# Editing a minibinder against an SprT-like domain-containing protein

The target is an SprT-like domain-containing protein from Gammaproteobacteria, or possibly one domain of it. The site centres on a largely hydrophobic loop, bordered by strands and helices that carry polar and charged side chains.

Target sequence: MKALEPIDRTQRAQVVALTGKYIEQASRIFLRHFVMLPVFFDLSGRLAGMYKVHGRTRCIRYNPWLFARYYEENLAVTVPHEVSHYLTDTIHGRRGIRPHGKEWREIMALFGADDQVIADFDLSGIPGRSYQTEDYRCACRSHRLTHIRHNRIRRGWRYYCKSCNTELRR

Starting binder, a helical protein of 80 residues: MVEEAYEHARELAAEAGVRPTRGELREIRRAAAEAVIYDWRFVKDSPELLREFLEDPREMLNGQLRHAVRYIRDRQRRRR

Modelled complex:
């Protein structure tokens, strides 16, 4: 069985460029400037892409393993799909707007993109969604901390073992 | 990091045949700083993304910087 490999740097650059192309096209169609978003290739599991909003910040995330297996399909569907979420959010806001509702479908049509949600990807061999964990230790045992708690510790948060009450450290 | 992003954006402008005015150079520098700050908000909480960002910030910022340069180029062409 061959090991599954994610898309490489060249392919990732192509995905980012295509993302930007749709945003530029939208700027011409709507006669207003839409800024490029950060693009990350950090999704795993069954999602091919995600438009993520946290407070006032926004990004687009792609699954590099699903793009490796279904490259042309994801370029044609997933990329305009996520850009259309960005545009729908920016033009119409989130109040009273369904994610794949008429506003989103209209933008997909302007891109000439298929508005069907891709559901049939083969997920075999692709890293499943699991909480990535980091090993930490207290005086009495090891602990597996979620990615969220690990990042909080890096920002100065401290956690303590409930059994021995000593600080969790790497 | 901001200075490295600015230098990359200047290189991208040259590649695109863009000759920025003094005001446009300030615009490029601001876009570079904003891109670094914006990406930082996402990467600081992900060890894997943070490592990638620190190892090759030009690669991670390239899409945003190209977009900013192309915006200036298109504006210059409309002013002809």
């Amino acid at each position: 069985m061959k090991a599954l490999e994610p898309i490489d740097r060249t392919q990732r650059a192509q995905v980012v460029a295509l993302t930007g192309k749709y945003i530029e096209q939208a700027s011409r169609i709507f006669l207003r400037h839409f800024v490029m978003l950060p693009v990350f290739f950090d999704l795993s599991g069954r999602l091919a892409g995600m438009y993520k909003v946290h407070g006032r910040t926004r990004c687009i995330r792609y699954n590099p393993w699903l793009f490796a297996r279904y490259y042309e399909e994801n370029l044609a569907v997933t990329v305009p799909h996520e850009v259309s979420h960005y545009l729908t959010d920016t033009i119409h806001g989130r109040r009273g707007i369904r994610p794949h509702g008429k506003e989103w479908r209209e933008i997909m049509a302007l891109f000439g993109a298929d508005d069907q949600v891709i559901a049939d990807f083969d997920l075999s061999g692709i890293p499943g969604r699991s909480y990535q964990t980091e090993d930490y230790r207290c005086a009495c045992r090891s602990h597996r901390l979620t990615h969220i708690r690990h990042n909080r510790i890096r920002r100065g948060w401290r956690y303590y073992c409930k059994s021995c009450n000593t600080e969790l450290r790497r | 990091m901001v200075e490295e992003a600015y230098e990359h954006a200047r290189e991208l402008a040259a590649e695109a045949g863009v000759r920025p005015t003094r005001g446009e150079l300030r615009e490029i520098r601001r876009a570079a700083a904003e891109a670094v700050i914006y990406d930082w908000r996402f990467v600081k909480d992900s060890p894997e993304l943070l490592r990638e960002f620190l190892e090759d910030p030009r690669e991670m910022l390239n899409g945003q910087l190209r977009h900013a340069v192309r915006y200036i180029r298109d504006r210059q062409r409309r002013r002809r």

All structures and binding outcomes here are computed predictions, and none comes from an experiment. Each mutant is made from and compared with the reference, the best design so far, which at first is the starting binder.

## 1. D39V/Y71L

What happens when an acid in binder helix 2 and an aromatic residue in helix 4 both become aliphatic?

D39V/Y71L leaves predicted stability about the same, and the reference stays. Binder V39 rests against target P38 as the aspartate did, and L71 takes over the tyrosine's contact with target H33. Neither contact seems to require the original polar group.

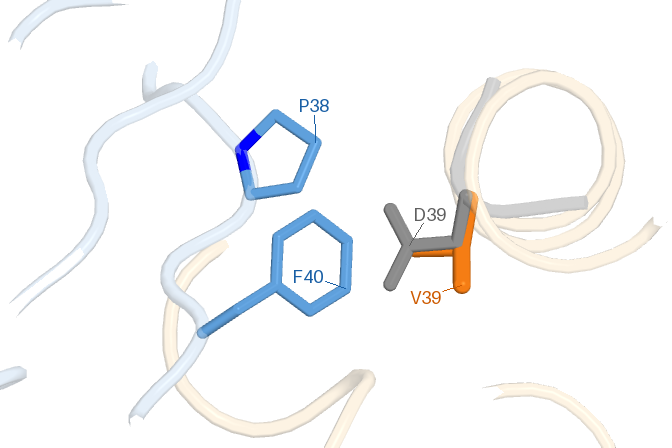
D39V beside target P38 and F40, with the old side chain gray, the new one orange and target residues blue. Dashes in these pictures mark polar contacts in a single prediction; the discussion ignores those that don't recur across predictions.

## 2. R41N/Y71T

How do short polar residues fare in place of binder R41 and Y71?

R41N/Y71T is predicted to destabilize the complex and is set aside. In the reference, R41 lies against target T57 and Y71 against target H33. Shorter polar side chains may cover these residues poorly, but the mutant cannot be placed reliably on the target, and neither edit can be singled out.

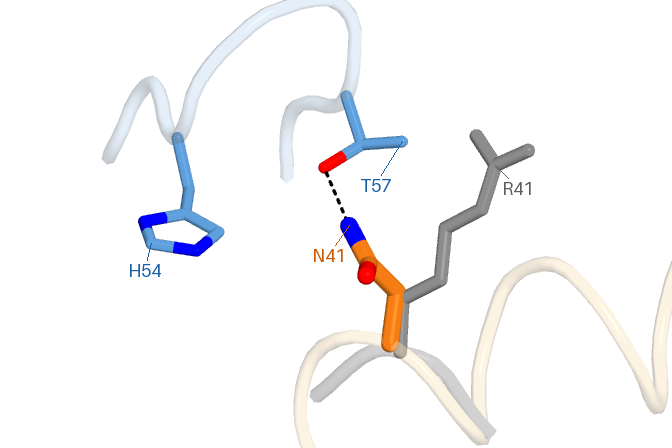
R41N with target H54 and T57.

## 3. F42Q/H67I

What follows from exchanging two binder rings for glutamine and isoleucine?

The prediction for F42Q/H67I is a large destabilization, so the reference stands. Binder F42 normally nestles among target F40, T57, R58 and C59. Binder H67 touches target V35 and M36 and hydrogen-bonds to the backbone of F34. The mutant's position is uncertain, but either edit could be costly: glutamine lacks a broad hydrophobic face, and an isoleucine side chain cannot hydrogen-bond.

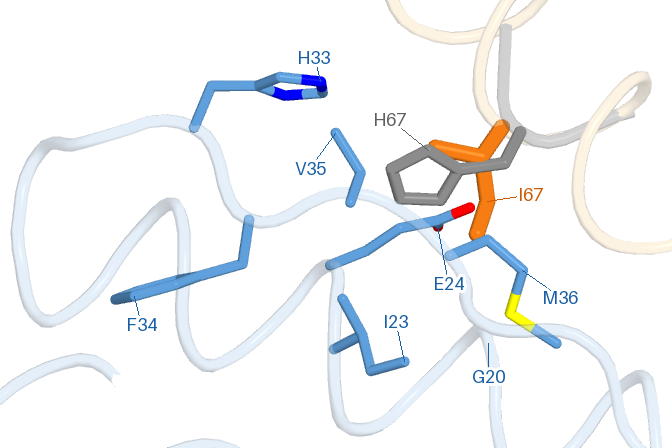
H67I laid onto the reference's pose, with target G20, I23, E24 and H33 to M36.

## 4. D39E/F42V

What is the effect of a longer acid at binder position 39 and a smaller hydrophobe at 42?

D39E/F42V is expected to destabilize the complex and is dropped. No dependable binding geometry emerges. Valine is probably too short to span target F40 and the strand from T57 to C59 as phenylalanine does, although the glutamate near target P38 may contribute.

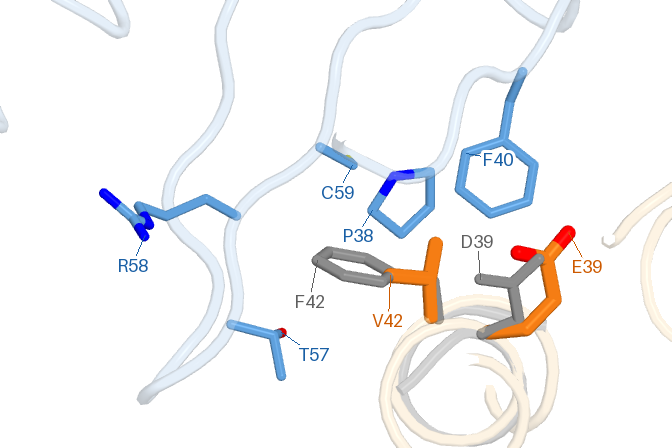
D39E/F42V with target P38, F40, T57, R58 and C59.

## 5. R41V

How does valine compare with arginine at binder position 41?

R41V is predicted to stabilize the complex and becomes the reference. Arginine touched target T57, whereas valine meets both T57 and H54. Neighbouring binder F42 also gains target K52 and H54, though binder Y38 loses its hydrogen bond to the backbone of target R58. A compact nonpolar side chain apparently lets helix 2 fit better against the strands.

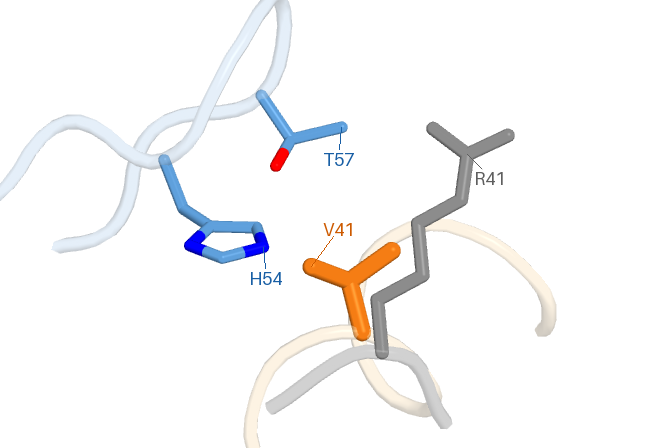
R41V with target H54 and T57.

## 6. Q64F/R70L

What if two polar residues on binder helix 4 turn hydrophobic?

Q64F/R70L strongly destabilizes the modelled complex and is not kept. In the reference, Q64 lies along target M36, L37 and P38, while R70 forms a salt bridge with target E24. Phenylalanine may crowd the loop, and leucine offers E24 no polar partner. Without a trustworthy mutant structure, both explanations are tentative.

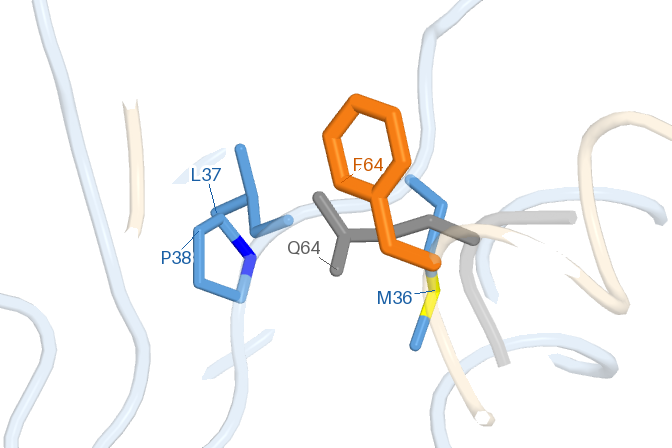
Q64F with target M36, L37 and P38.

## 7. D39N/R70N

What comes of replacing two opposite binder charges with neutral amides?

Together, D39N/R70N is predicted to stabilize the complex, and both edits enter the reference. Binder N39 touches target P38, where aspartate touched P38 and F40. Binder N70 sits against target E24 and replaces the salt bridge with a hydrogen bond. Removing a charge beside the hydrophobic loop may help, as may giving E24 a less flexible partner, but the two effects cannot be separated.

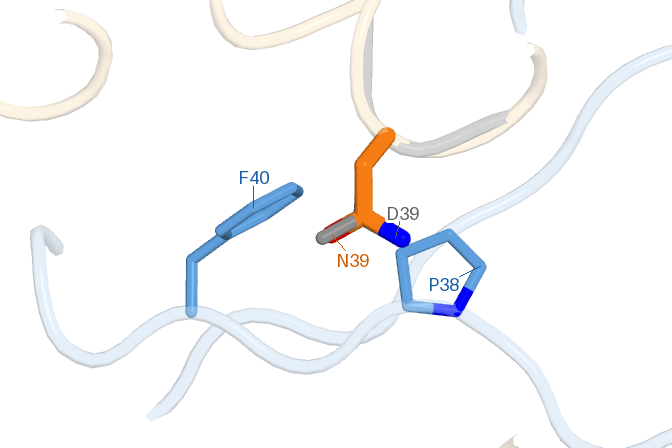
D39N with target P38 and F40.

## 8. V41D/Y71F

How does the binder respond to an acid at position 41 and the loss of a hydroxyl at 71?

Destabilization is predicted for V41D/Y71F, so the reference is retained. Binder D41 hydrogen-bonds to target T57 but gives up valine's contact with H54, and binder F42 loses target K52. Since F71 still meets target H33, the aspartate is the likelier cause. Its hydrogen bond may not repay the cost of stripping water from a carboxylate.

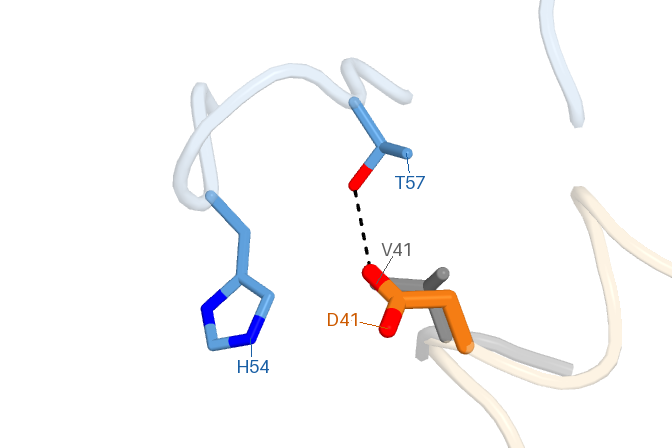
V41D with target H54 and T57.

## 9. F42M/M60K

What do methionine at binder position 42 and lysine at 60 do together?

F42M/M60K is predicted to destabilize the complex greatly and is discarded. M42 keeps the ring's target partners except K52. K60 still touches target F40 and adds a hydrogen bond to the backbone of target V39, while binder N39 loses target P38. These modest changes do not readily explain so large an effect. Losing a rigid ring and placing a charge beside F40 may both matter.

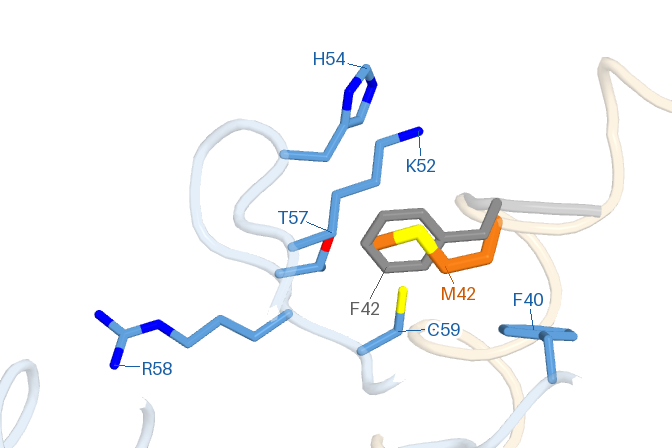
F42M with target F40, K52, H54, T57, R58 and C59.

## 10. I37R/Y38T

What happens when adjacent residues on binder helix 2 become arginine and threonine?

I37R/Y38T stabilizes the complex in the prediction and is carried forward. Binder I37 had no consistent partner, but R37 reaches target T57 with a hydrogen bond. T38 preserves the tyrosine's contacts with target P38 and T57, suggesting that a large ring is unnecessary there. Binder E59 also gains a salt bridge with target R9. The benefit could come from either edit or both.

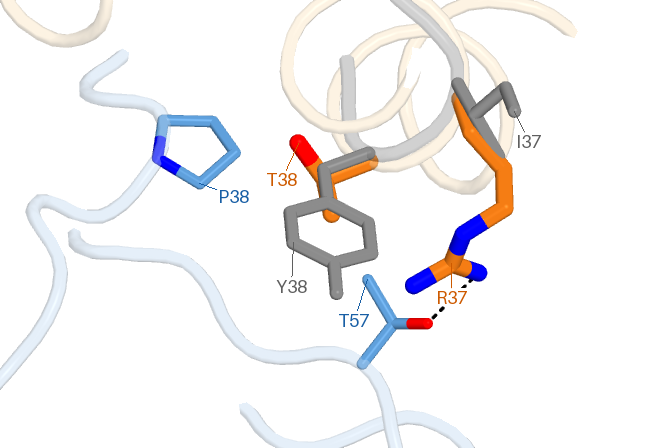
I37R/Y38T with target P38 and T57.

## 11. E59D

Does the length of the acid at binder position 59 matter?

E59D makes little difference to predicted stability, and the reference keeps glutamate. Aspartate forms the same salt bridge with target R9, whose flexible side chain can presumably accommodate a shorter partner.

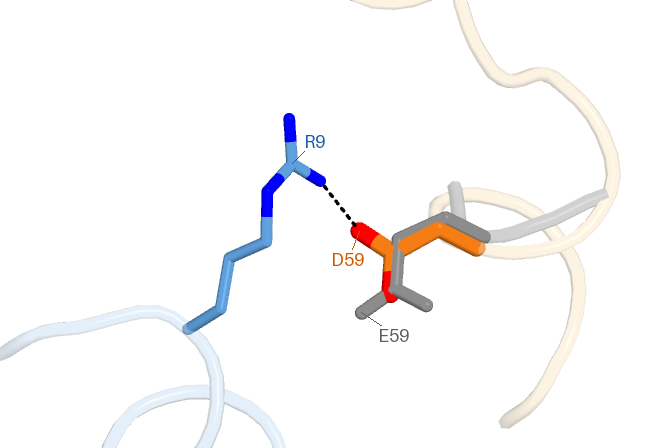
E59D with target R9.

## 12. V41I/E59R

What results from enlarging binder V41 while reversing the charge at 59?

With V41I/E59R, the modelled complex is about as stable as before, and neither edit is adopted. Isoleucine covers target H54 and T57 as valine does. Binder R59 lies against the like-charged target R9, which loses its salt bridges to binder positions 56 and 59. Those bridges seem to add little, unless isoleucine offsets their loss.

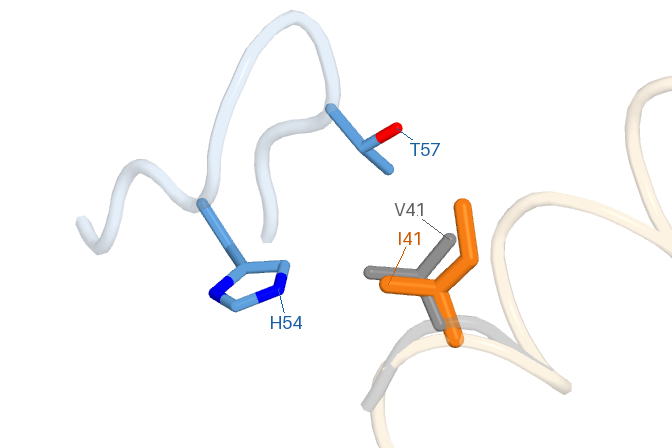
V41I with target H54 and T57.

## 13. N39T/H67N

How do threonine at binder position 39 and asparagine at 67 suit the target loop?

N39T/H67N is predicted to be roughly neutral, so the reference stays. T39 retains target F40 but loses P38. N67 keeps target V35 and M36, gives up I23 and E24, and trades the hydrogen bond to the F34 backbone for bonds to H33 and the M36 backbone. The new bonds may balance the losses.

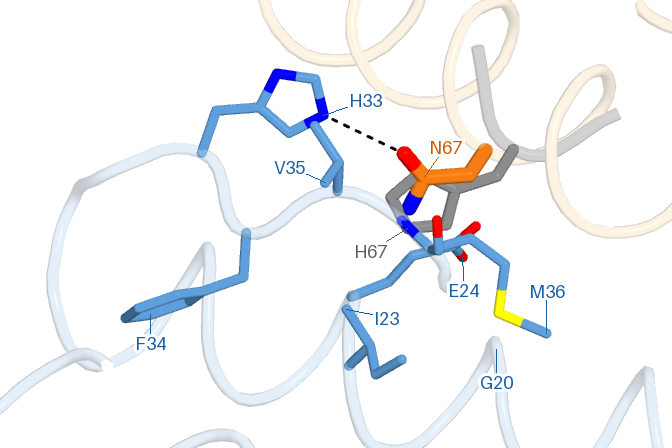
H67N with target G20, I23, E24 and H33 to M36.

## 14. F42G/Q64A

What is the effect of glycine at binder position 42 and alanine at 64?

A large destabilization is computed for F42G/Q64A, which is not retained. G42 only grazes target F40 and loses the strands entirely, while A64 keeps target M36 but no longer reaches L37 or P38. Binder R37, N39 and V41 lose contacts too. The pair probably leaves gaps in the interface, and glycine may also loosen helix 2.

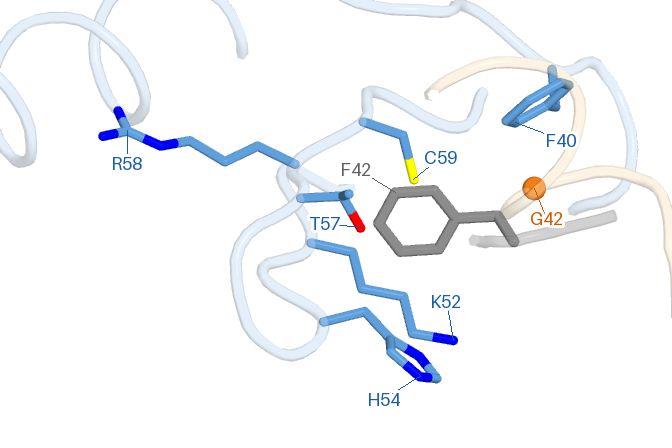
F42G with target F40, K52, H54, T57, R58 and C59.

## 15. E59Q

What if binder position 59 keeps its length but loses its charge?

E59Q neither stabilizes nor destabilizes the predicted complex appreciably, and the reference is unchanged. The salt bridge gives way to glancing contact with target R9 and A13. This single edit supports the inference that the charge at 59 is dispensable.

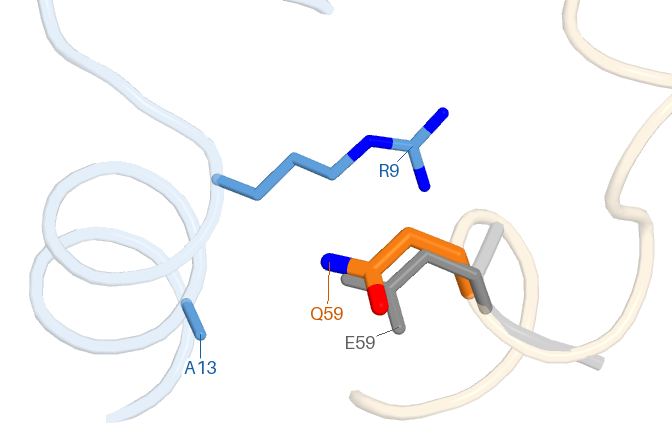
E59Q with target R9 and A13.

## 16. H67N

What does asparagine at binder position 67 do on its own?

Predicted stability stays about level with H67N, so histidine remains. Asparagine again bonds to target H33 and the M36 backbone instead of the F34 backbone, and leaves I23 and E24. Elsewhere, binder D74 gains a salt bridge with target R28, while binder R37 and N39 lose target T57 and F40, respectively. The loop appears to accept either hydrogen-bonding arrangement.

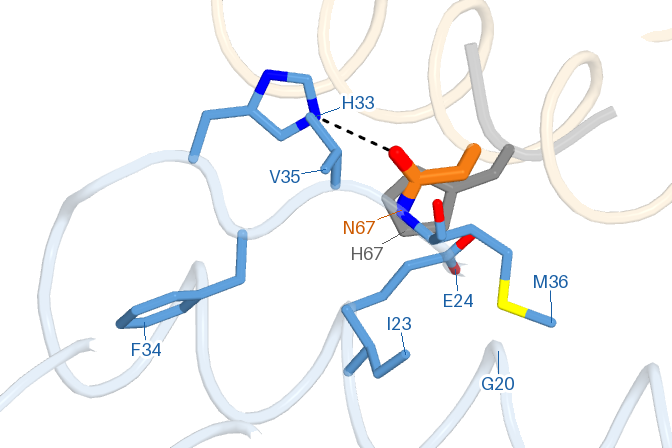
H67N with target G20, I23, E24 and H33 to M36.

## What this target wants from a binder

The best design overall is mutant 10, which carries I37R/Y38T/D39N/R41V/R70N and is predicted to form a far more stable complex than the starting binder.

Its sequence: MVEEAYEHARELAAEAGVRPTRGELREIRRAAAEAVRTNWVFVKDSPELLREFLEDPREMLNGQLRHAVNYIRDRQRRRR

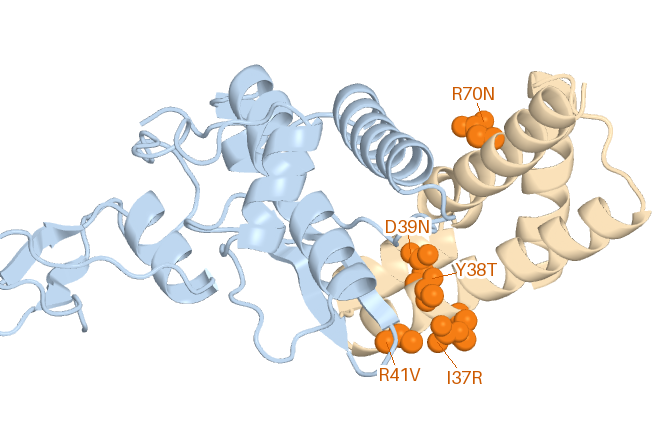
The final complex, with the target pale blue, the binder pale orange and side chains that differ from the start as orange spheres.

On binder helix 2, the predictions favor phenylalanine at 42, bridging target F40 and the strands. Every mutant that replaces it is predicted to destabilize the complex, although each carries a second edit. The clearest evidence is for a branched hydrophobe at 41, against target H54 and T57. Arginine at 37 and threonine at 38 are favored as a pair.

On binder helix 4, the predictions favor keeping M60 against target F40, Q64 along target M36 to P38, and a hydrogen-bonding histidine or asparagine at 67. Asparagine at 70, facing target E24, is favored together with asparagine at binder 39. Binder position 71 appears to accept tyrosine or leucine against target H33, and position 59 tolerates varied charge.

The predictions argue against smaller side chains at binder 42, short polar ones at 41, lysine at 60, and phenylalanine or alanine at 64, though these warnings all rest on paired edits. Overall, they favor close nonpolar packing bordered by hydrogen bonds, with little reward for the salt bridges to target R9.